Mutating a nanobody against a Solirubrobacterales autotransporter

The target, an autotransporter from Solirubrobacterales or possibly one domain of it: MATSSATATGRDRPVKEHVDLVLVKKSGMTKFEHKGRATGTVAGTVRSRITLTHSVVLKGTVTITTAAGAVRMTVDGRARSLGLRTKFTGKATIAGGTGRYAKATGVGRFTGVVNRDTWHATIDATGTYRY

The starting nanobody (VHH): QVQLVESGGGLVQAGGSLRLSCAASGYTFSTAEHGWYRQAPGKERELVAGIGPSGRITYYADSVKGRFTISRDNAKNTVYLQMNSLKPEDTAVYYCAAHLVELSRPLYWGQGTQVTVSS

Predicted starting complex, target first:
Amino acid sequence: MATSSATATGRDRPVKEHVDLVLVKKSGMTKFEHKGRATGTVAGTVRSRITLTHSVVLKGTVTITTAAGAVRMTVDGRARSLGLRTKFTGKATIAGGTGRYAKATGVGRFTGVVNRDTWHATIDATGTYRY
Amino acid sequence: QVQLVESGGGLVQAGGSLRLSCAASGYTFSTAEHGWYRQAPGKERELVAGIGPSGRITYYADSVKGRFTISRDNAKNTVYLQMNSLKPEDTAVYYCAAHLVELSRPLYWGQGTQVTVSS
């Protein structure tokens, strides 16, 4: 058992997140930056950088920043449709962190909906993490 | 095997119209999403219009809204793109795509058909 709240780690823990994202920057139809907020297990502000290939295959990075530190993730996903409101699904993997999350690891899956006119998105994710 | 064959491209003057067709085979057409993409020289292939399995849910890129209409005929396994009020900027190779999300490869492509819009 860790002796302080800062060291209460070492076990896989469930994570559940809801993220709302608005577009900040768009370069053509391939590069997107978003900002927003995450609520749930790791709550904070979110920034993301996404590359979208052929409007279907997404890859990128997502950072959640809290008062206690930040979590950086890589994301890989796929659009489930080509319509205006598009469901997308994928995997998120913790790639690093700072402060409380400096040694964080974990994986999760996400489902989101994006509006292809505004590029605003909502995402729900679940998974496990250790920090 | 998945096959998509585009037709209907050609040379047209600005302001004119073309209708592209995409004949599909080798998969369950009626349950698949489809899209028309285009690629101009030196540019990435971009989604122009998308259509859901029933035909009711569509998407259009801002550059073509109000001018292009995507449709499908599930009895003929065919996807269409009606292109009106064509501009020189619409010049590209147009590709039909099938979006088969349950397979490891997300998109299947036709060979493309050239559309050239002269001023």
């Amino acid at each position: 058992m860790a002796t302080s709240s800062a060291t209460a780690t070492g076990r896989d823990r469930p994570v559940k997140e809801h993220v709302d994202l608005v577009l900040v920057k768009k370069s053509g139809m391939t590069k997107f930056e978003h900002k927003g907020r995450a609520t749930g297990t790791v709550a904070g502000t979110v920034r993301s950088r996404i590359t979208l290939t052929h409007s279907v295959v997404l890859k990128g990075t997502v950072t959640i920043t809290t008062a206690a530190g930040a979590v950086r993730m890589t994301v890989d996903g796929r659009a489930r449709s080509l319509g205006l409101r598009t469901k997308f699904t994928g995997k998120a993997t913790i790639a690093g962190g700072t402060g409380r999350y400096a040694k964080a690891t974990g994986v999760g899956r996400f489902t989101g909906v994006v509006n292809r006119d505004t590029w605003h998105a909502t995402i729900d994710a679940t998974g496990t993490y250790r920090y | 095997q998945v096959q998509l064959v585009e037709s209907g491209g050609g040379l047209v003057q600005a302001g004119g119209s073309l209708r592209l067709s995409c004949a599909a085979s080798g998969y369950t057409f009626s349950t698949a999403e489809h899209g028309w993409y285009r690629q101009a020289p030196g540019k990435e292939r971009e989604l122009v219009a998308g259509i859901g399995p029933s035909g009711r849910i569509t998407y259009y890129a801002d550059s073509v809204k109000g001018r292009f209409t995507i449709s499908r005929d599930n009895a003929k396994n065919t996807v269409y793109l009606q292109m009106n009020s064509l501009k020189p900027e619409d010049t590209a190779v147009y590709y039909c795509a099938a979006h088969l999300v349950e397979l490891s490869r997300p998109l299947y492509w036709g060979q493309g058909t050239q559309v050239t819009v002269s001023s």

Numbering runs sequentially along each chain, without an antibody scheme. All structures here are computer models, and every effect on binding is predicted from them, not measured.

The site combines target strand residues, including Val56, Val57, Arg78 and Ala79, with loops carrying His54, Ser55, Arg80 to Leu84, Arg116 and Asp117. The binder's CDR3 covers these strand residues and Arg80 to Leu82, while CDR1 meets Ser81 and CDR2 meets Gly83, Leu84 and Arg116. From the framework, Tyr37 and Trp109 lie against target His54, and Lys65 forms a salt bridge with target Asp117.

The first design carries I57S in CDR2, where the isoleucine grazes target Gly83. It ranks lower than the start. Serine also grazes Gly83, but binder Leu47 loses contact with target Leu82, binder His99 with target Ser81, and the backbone of binder Ser104 with target Arg78. The smaller side chain may shift how this binder sits.

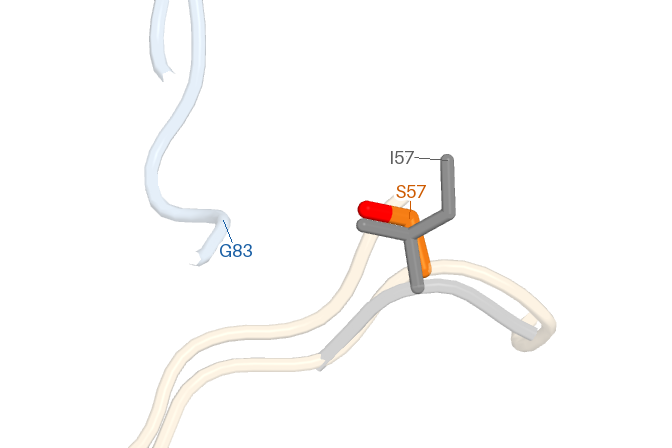
I57S beside target Gly83, with the old side chain gray, the new one orange and target residues blue. Only one of the repeated predictions is pictured each time, with dashes for its possible hydrogen bonds; the description keeps to bonds found in a majority of the models.

L100N replaces a CDR3 leucine that has no consistent contact with the target. The predicted loss is large, and no reliable binding pose emerges. Leucine may support the loop through hydrophobic packing that polar asparagine cannot supply.

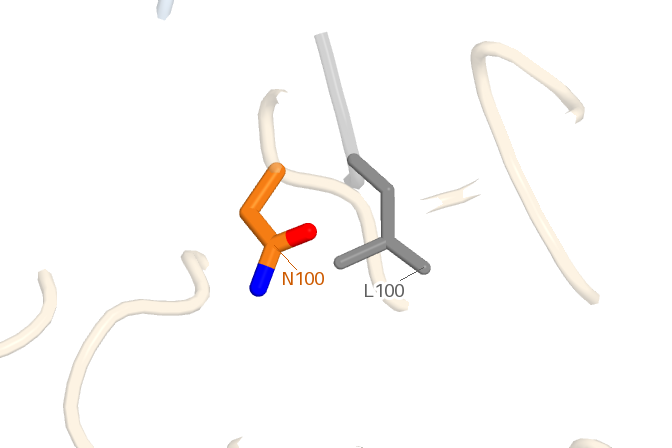
L100N overlaid on the parent pose, with no target residue near enough to draw.

I57S/L100N combines these mutations, one at the edge of target Gly83 and one outside the contact surface. The design ranks far lower and cannot be placed confidently, just as with L100N alone.

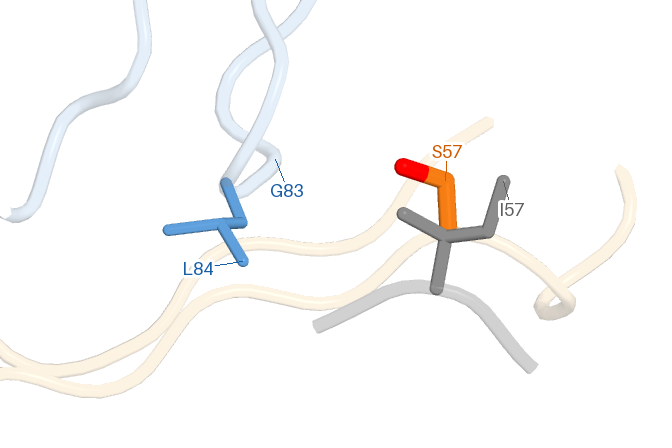
I57S in the double mutant, with target Gly83 and Leu84.

In CDR2, T58K replaces a threonine that lightly touches target Gly83 and Leu84. A large predicted loss follows, with an uncertain pose. A long, positive side chain may suit this arginine-rich site poorly, though the contacts establish no cause.

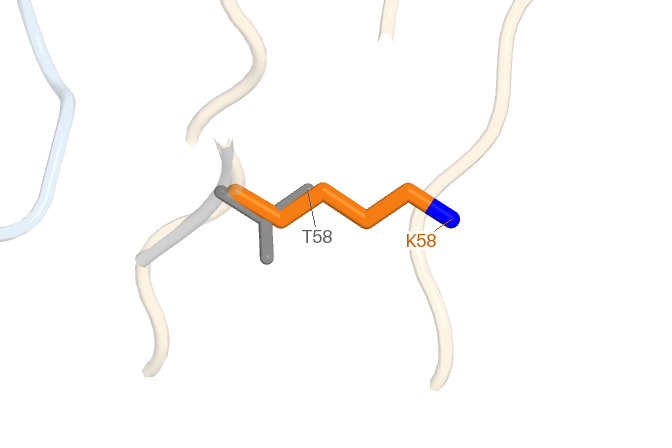
T58K superimposed on the parent pose, with no target residue in drawing range.

H34V alters a CDR1 histidine at the fringe of target Leu82. It ranks far below the parent sequence and has no dependable pose. With so little direct contact at stake, the histidine perhaps helps shape the binder's surface.

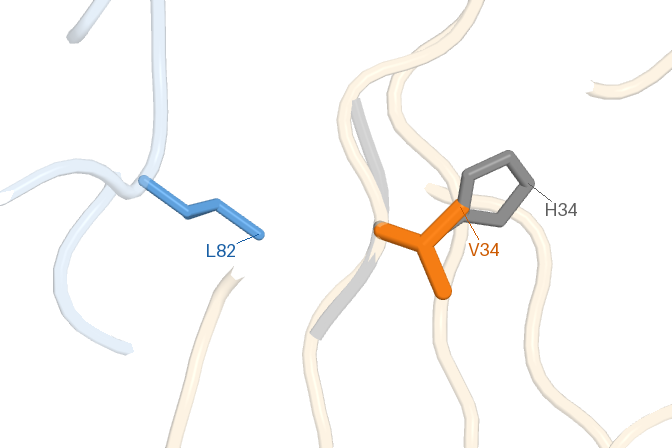
H34V laid onto the parent pose near target Leu82.

R105P puts proline in CDR3, replacing an arginine that brushes target Arg78. The result is a predicted gain, and this becomes the parent sequence. Proline has no lasting target contact, while binder Ser104 now hydrogen-bonds to Arg78 through its side chain instead of its backbone. Stiffening the loop or removing a positive charge near Arg78 could explain the gain.

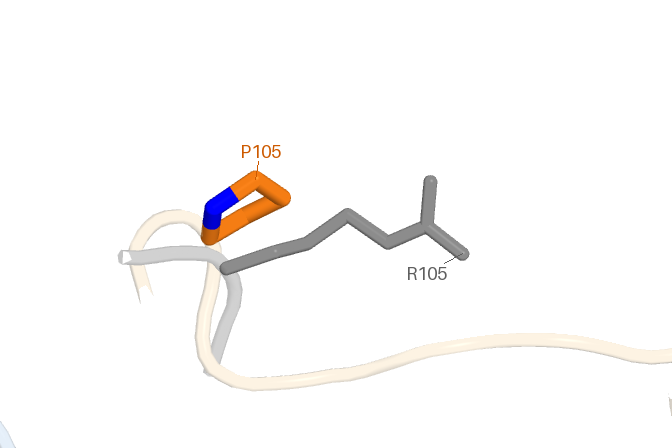
R105P, with no target residue close enough to show.

G50L/S104G changes a CDR2 glycine that skims target Leu82 and the serine bonded to target Arg78. The pair ranks far lower, without a reliable pose. Leucine may crowd the target loop, and glycine may loosen CDR3, but their effects cannot be separated.

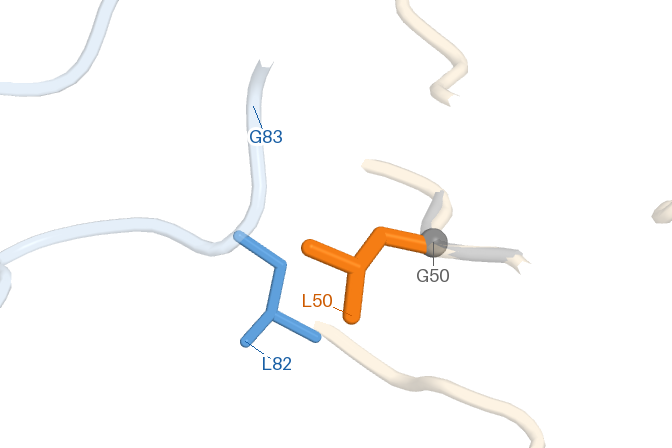
G50L overlaid on the parent pose beside target Leu82 and Gly83.

E33V replaces a CDR1 glutamate that rests against target Ser81 and Leu82 and hydrogen-bonds to the Leu82 backbone. This brings a large predicted loss. The pose becomes uncertain, plausibly because valine's short, nonpolar side chain cannot make that bond.

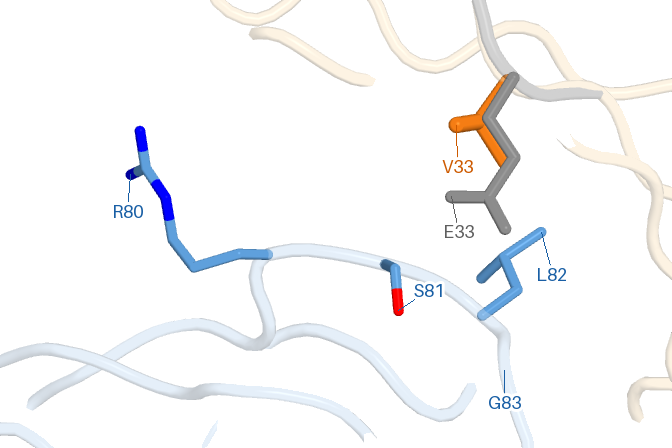
E33V on the parent pose, with target Arg80, Ser81, Leu82 and Gly83.

Y59L exchanges the CDR2 tyrosine lying across target Gly83, Leu84 and Arg116 for leucine. The design ranks far lower and yields no convincing complex. A flat aromatic ring can cover a glycine backbone and an arginine side chain, which branched leucine probably does less well.

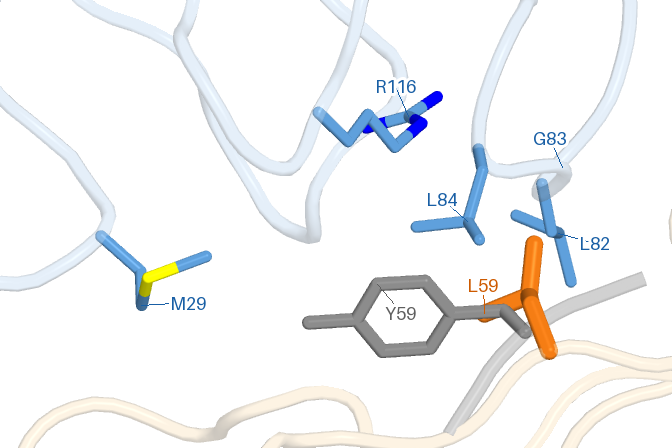
Y59L on the parent pose, among target residues including Gly83, Leu84 and Arg116.

E33Q changes the glutamate that contacts target Ser81 and bonds to the Leu82 backbone. It ranks higher and joins R105P in the parent sequence. Glutamine keeps the Ser81 contact and hydrogen-bonds to the backbones of both target Arg80 and Leu82, while binder His99 gains packing against target Ala79. The amide has glutamate's reach but can donate as well as accept hydrogen bonds, which likely suits this exposed backbone.

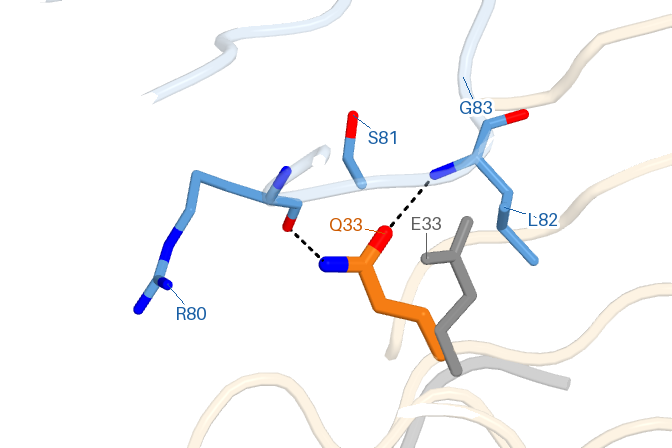
E33Q with target Arg80, Ser81, Leu82 and Gly83.

L100N returns in this new parent sequence, where the leucine still lacks a steady target contact. Again the predicted loss is large. Asparagine makes no steady contact either, so the cause presumably lies within the binder.

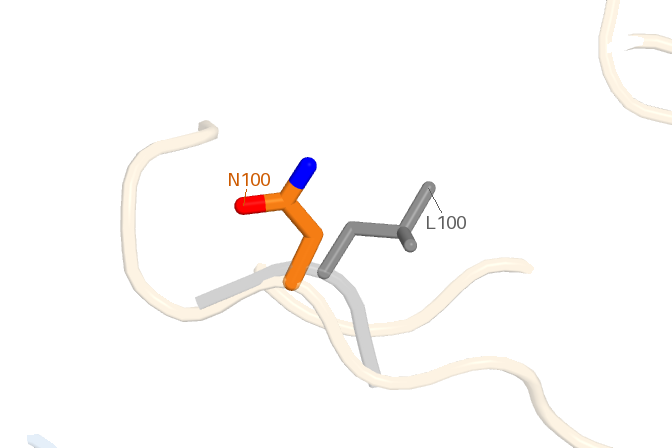
L100N, with no target residue near enough to appear.

H99L/V101L changes two CDR3 residues. His99 touches target Val56 and Ala79 through Leu82, bonding to the Ala79 backbone, while Val101 lies against target Arg80 and bonds through its own backbone to target Arg78. The ranking is essentially unchanged, so the parent sequence stays. Leu101 keeps valine's contacts, and Leu99 retains Val56, Ser81 and Leu82. The Ala79 bond disappears, as do binder Gln33's bonds to the target backbone and a salt bridge from binder Glu102 to target Arg80. Hydrophobic packing may offset these polar losses.

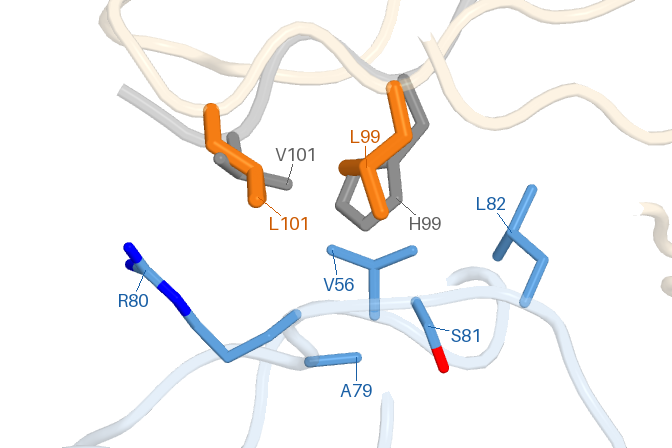
H99L/V101L with target Val56 and Ala79 through Leu82.

V101L/P106L pairs the same valine mutation, beside target Arg78 and Arg80, with replacement of a CDR3 proline seated on target Val56, Val57 and Arg78. It ranks far lower. Leu101 has no steady contact, Leu106 only brushes Arg78, and binder His99, Leu103 and Leu107 lose interactions with target Val56, Arg78 and His54, respectively. Because V101L is tolerated alongside H99L, losing the proline's hold on loop shape is the likelier cause, though it is not tested alone.

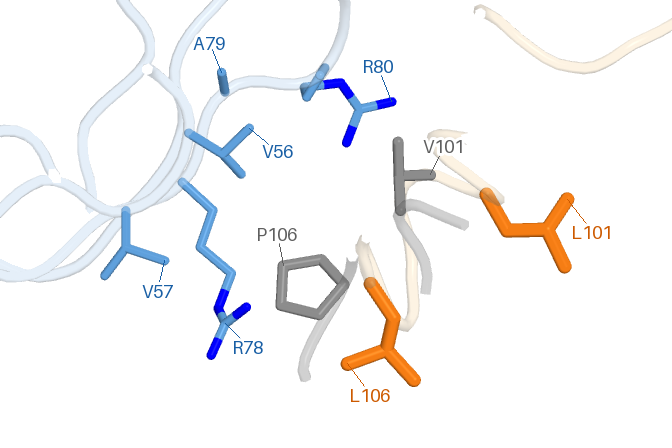
V101L/P106L with target Val56, Val57 and Arg78 through Arg80.

G35M/Y59D alters a CDR1 glycine just touching target Leu82 and the tyrosine covering target Gly83, Leu84 and Arg116. A large predicted loss results, with no trustworthy pose. Methionine may not fit, and aspartate lacks the ring's broad surface; either could be responsible.

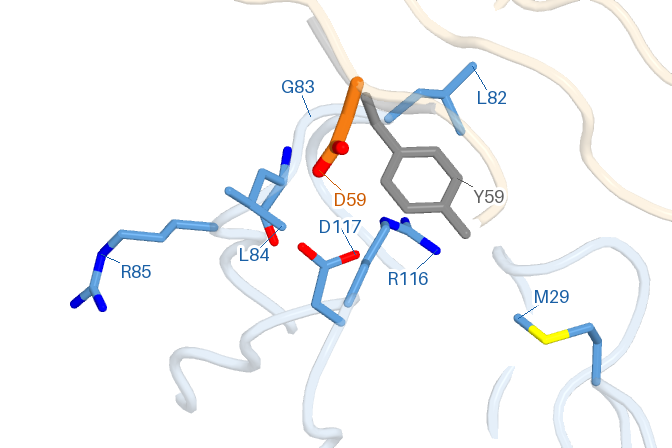
Y59D overlaid on the parent pose, with target residues including Gly83, Leu84, Arg116 and Asp117.

Y59I places isoleucine where that tyrosine meets target Gly83, Leu84 and Arg116. It ranks far below the parent sequence, and its placement is uncertain. Together with Y59L, this suggests that hydrophobicity alone cannot replace tyrosine here.

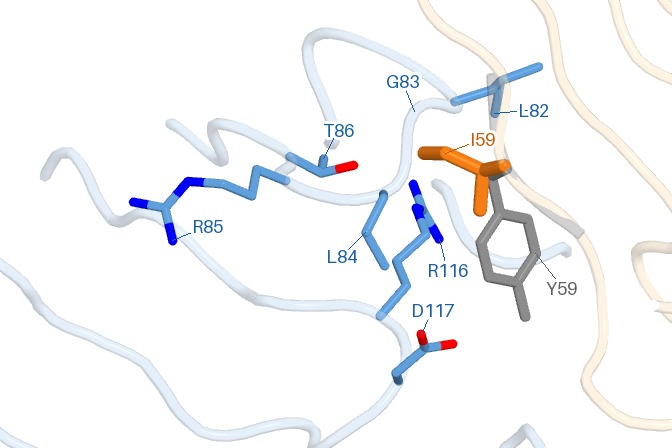
Y59I on the parent pose, with target Leu82 through Thr86, Arg116 and Asp117.

I57S/H99L changes the isoleucine grazing target Gly83 and the histidine contacting target Val56 and Ala79 through Leu82. The combination gives a predicted gain, and both mutations enter the parent sequence. Ser57 still grazes Gly83, and Leu99 nestles against Val56, Arg80, Ser81 and Leu82. The Ala79 bond is gone, binder Gln33 loses its bond to target Arg80, and binder Pro106 leaves target Val56. Leucine plausibly suits the hydrophobic Val56 and Leu82. Yet I57S alone ranks lower in the starting sequence and H99L/V101L is neutral, so neither mutation can take sole credit.

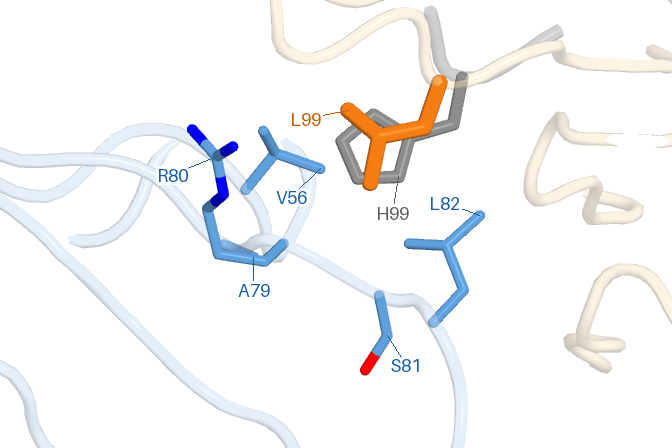
H99L with target Val56 and Ala79 through Leu82.

S104T adds a methyl group to the CDR3 serine, which by now only brushes target Arg78. The design ranks about level with the parent sequence and is not carried forward. Threonine hydrogen-bonds to Arg78, but that bond apparently adds little.

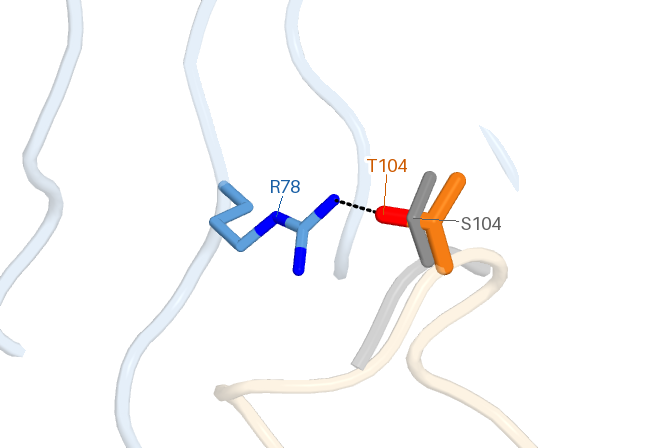
S104T beside target Arg78.

The best design carries E33Q/I57S/H99L/R105P, ranks far higher than the start and has a confidently predicted interface: QVQLVESGGGLVQAGGSLRLSCAASGYTFSTAQHGWYRQAPGKERELVAGIGPSGRSTYYADSVKGRFTISRDNAKNTVYLQMNSLKPEDTAVYYCAALLVELSPPLYWGQGTQVTVSS

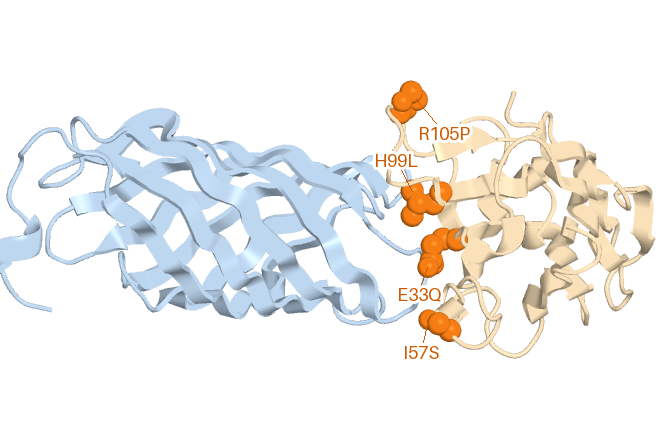
The final complex, with the target pale blue, the binder pale orange and the mutated side chains as orange spheres.

The predictions favor a binder that follows the target's Arg78 to Leu84 stretch closely. They prefer a neutral amide at binder position 33 to bond with the Leu82 backbone, and tyrosine at 59 to cover Gly83, Leu84 and Arg116. Leucine at 99, against target Val56 and Leu82, is favored when paired with serine at 57. Prolines at 105 and 106 may shape CDR3 so that the backbones of binder Val101 and Leu103 meet target Arg78. The best model also has binder Thr58 bonded backbone to backbone with target Leu84, binder Tyr37, Leu107 and Trp109 around target His54, and binder Lys65 paired with target Asp117.

The predictions disfavor valine at binder positions 33 or 34, lysine at 58, aliphatic replacements for Tyr59 and, less certainly, bulky residues at Gly35 or Gly50. They also favor keeping Leu100 over asparagine, a reminder that a residue can matter without steadily touching the target.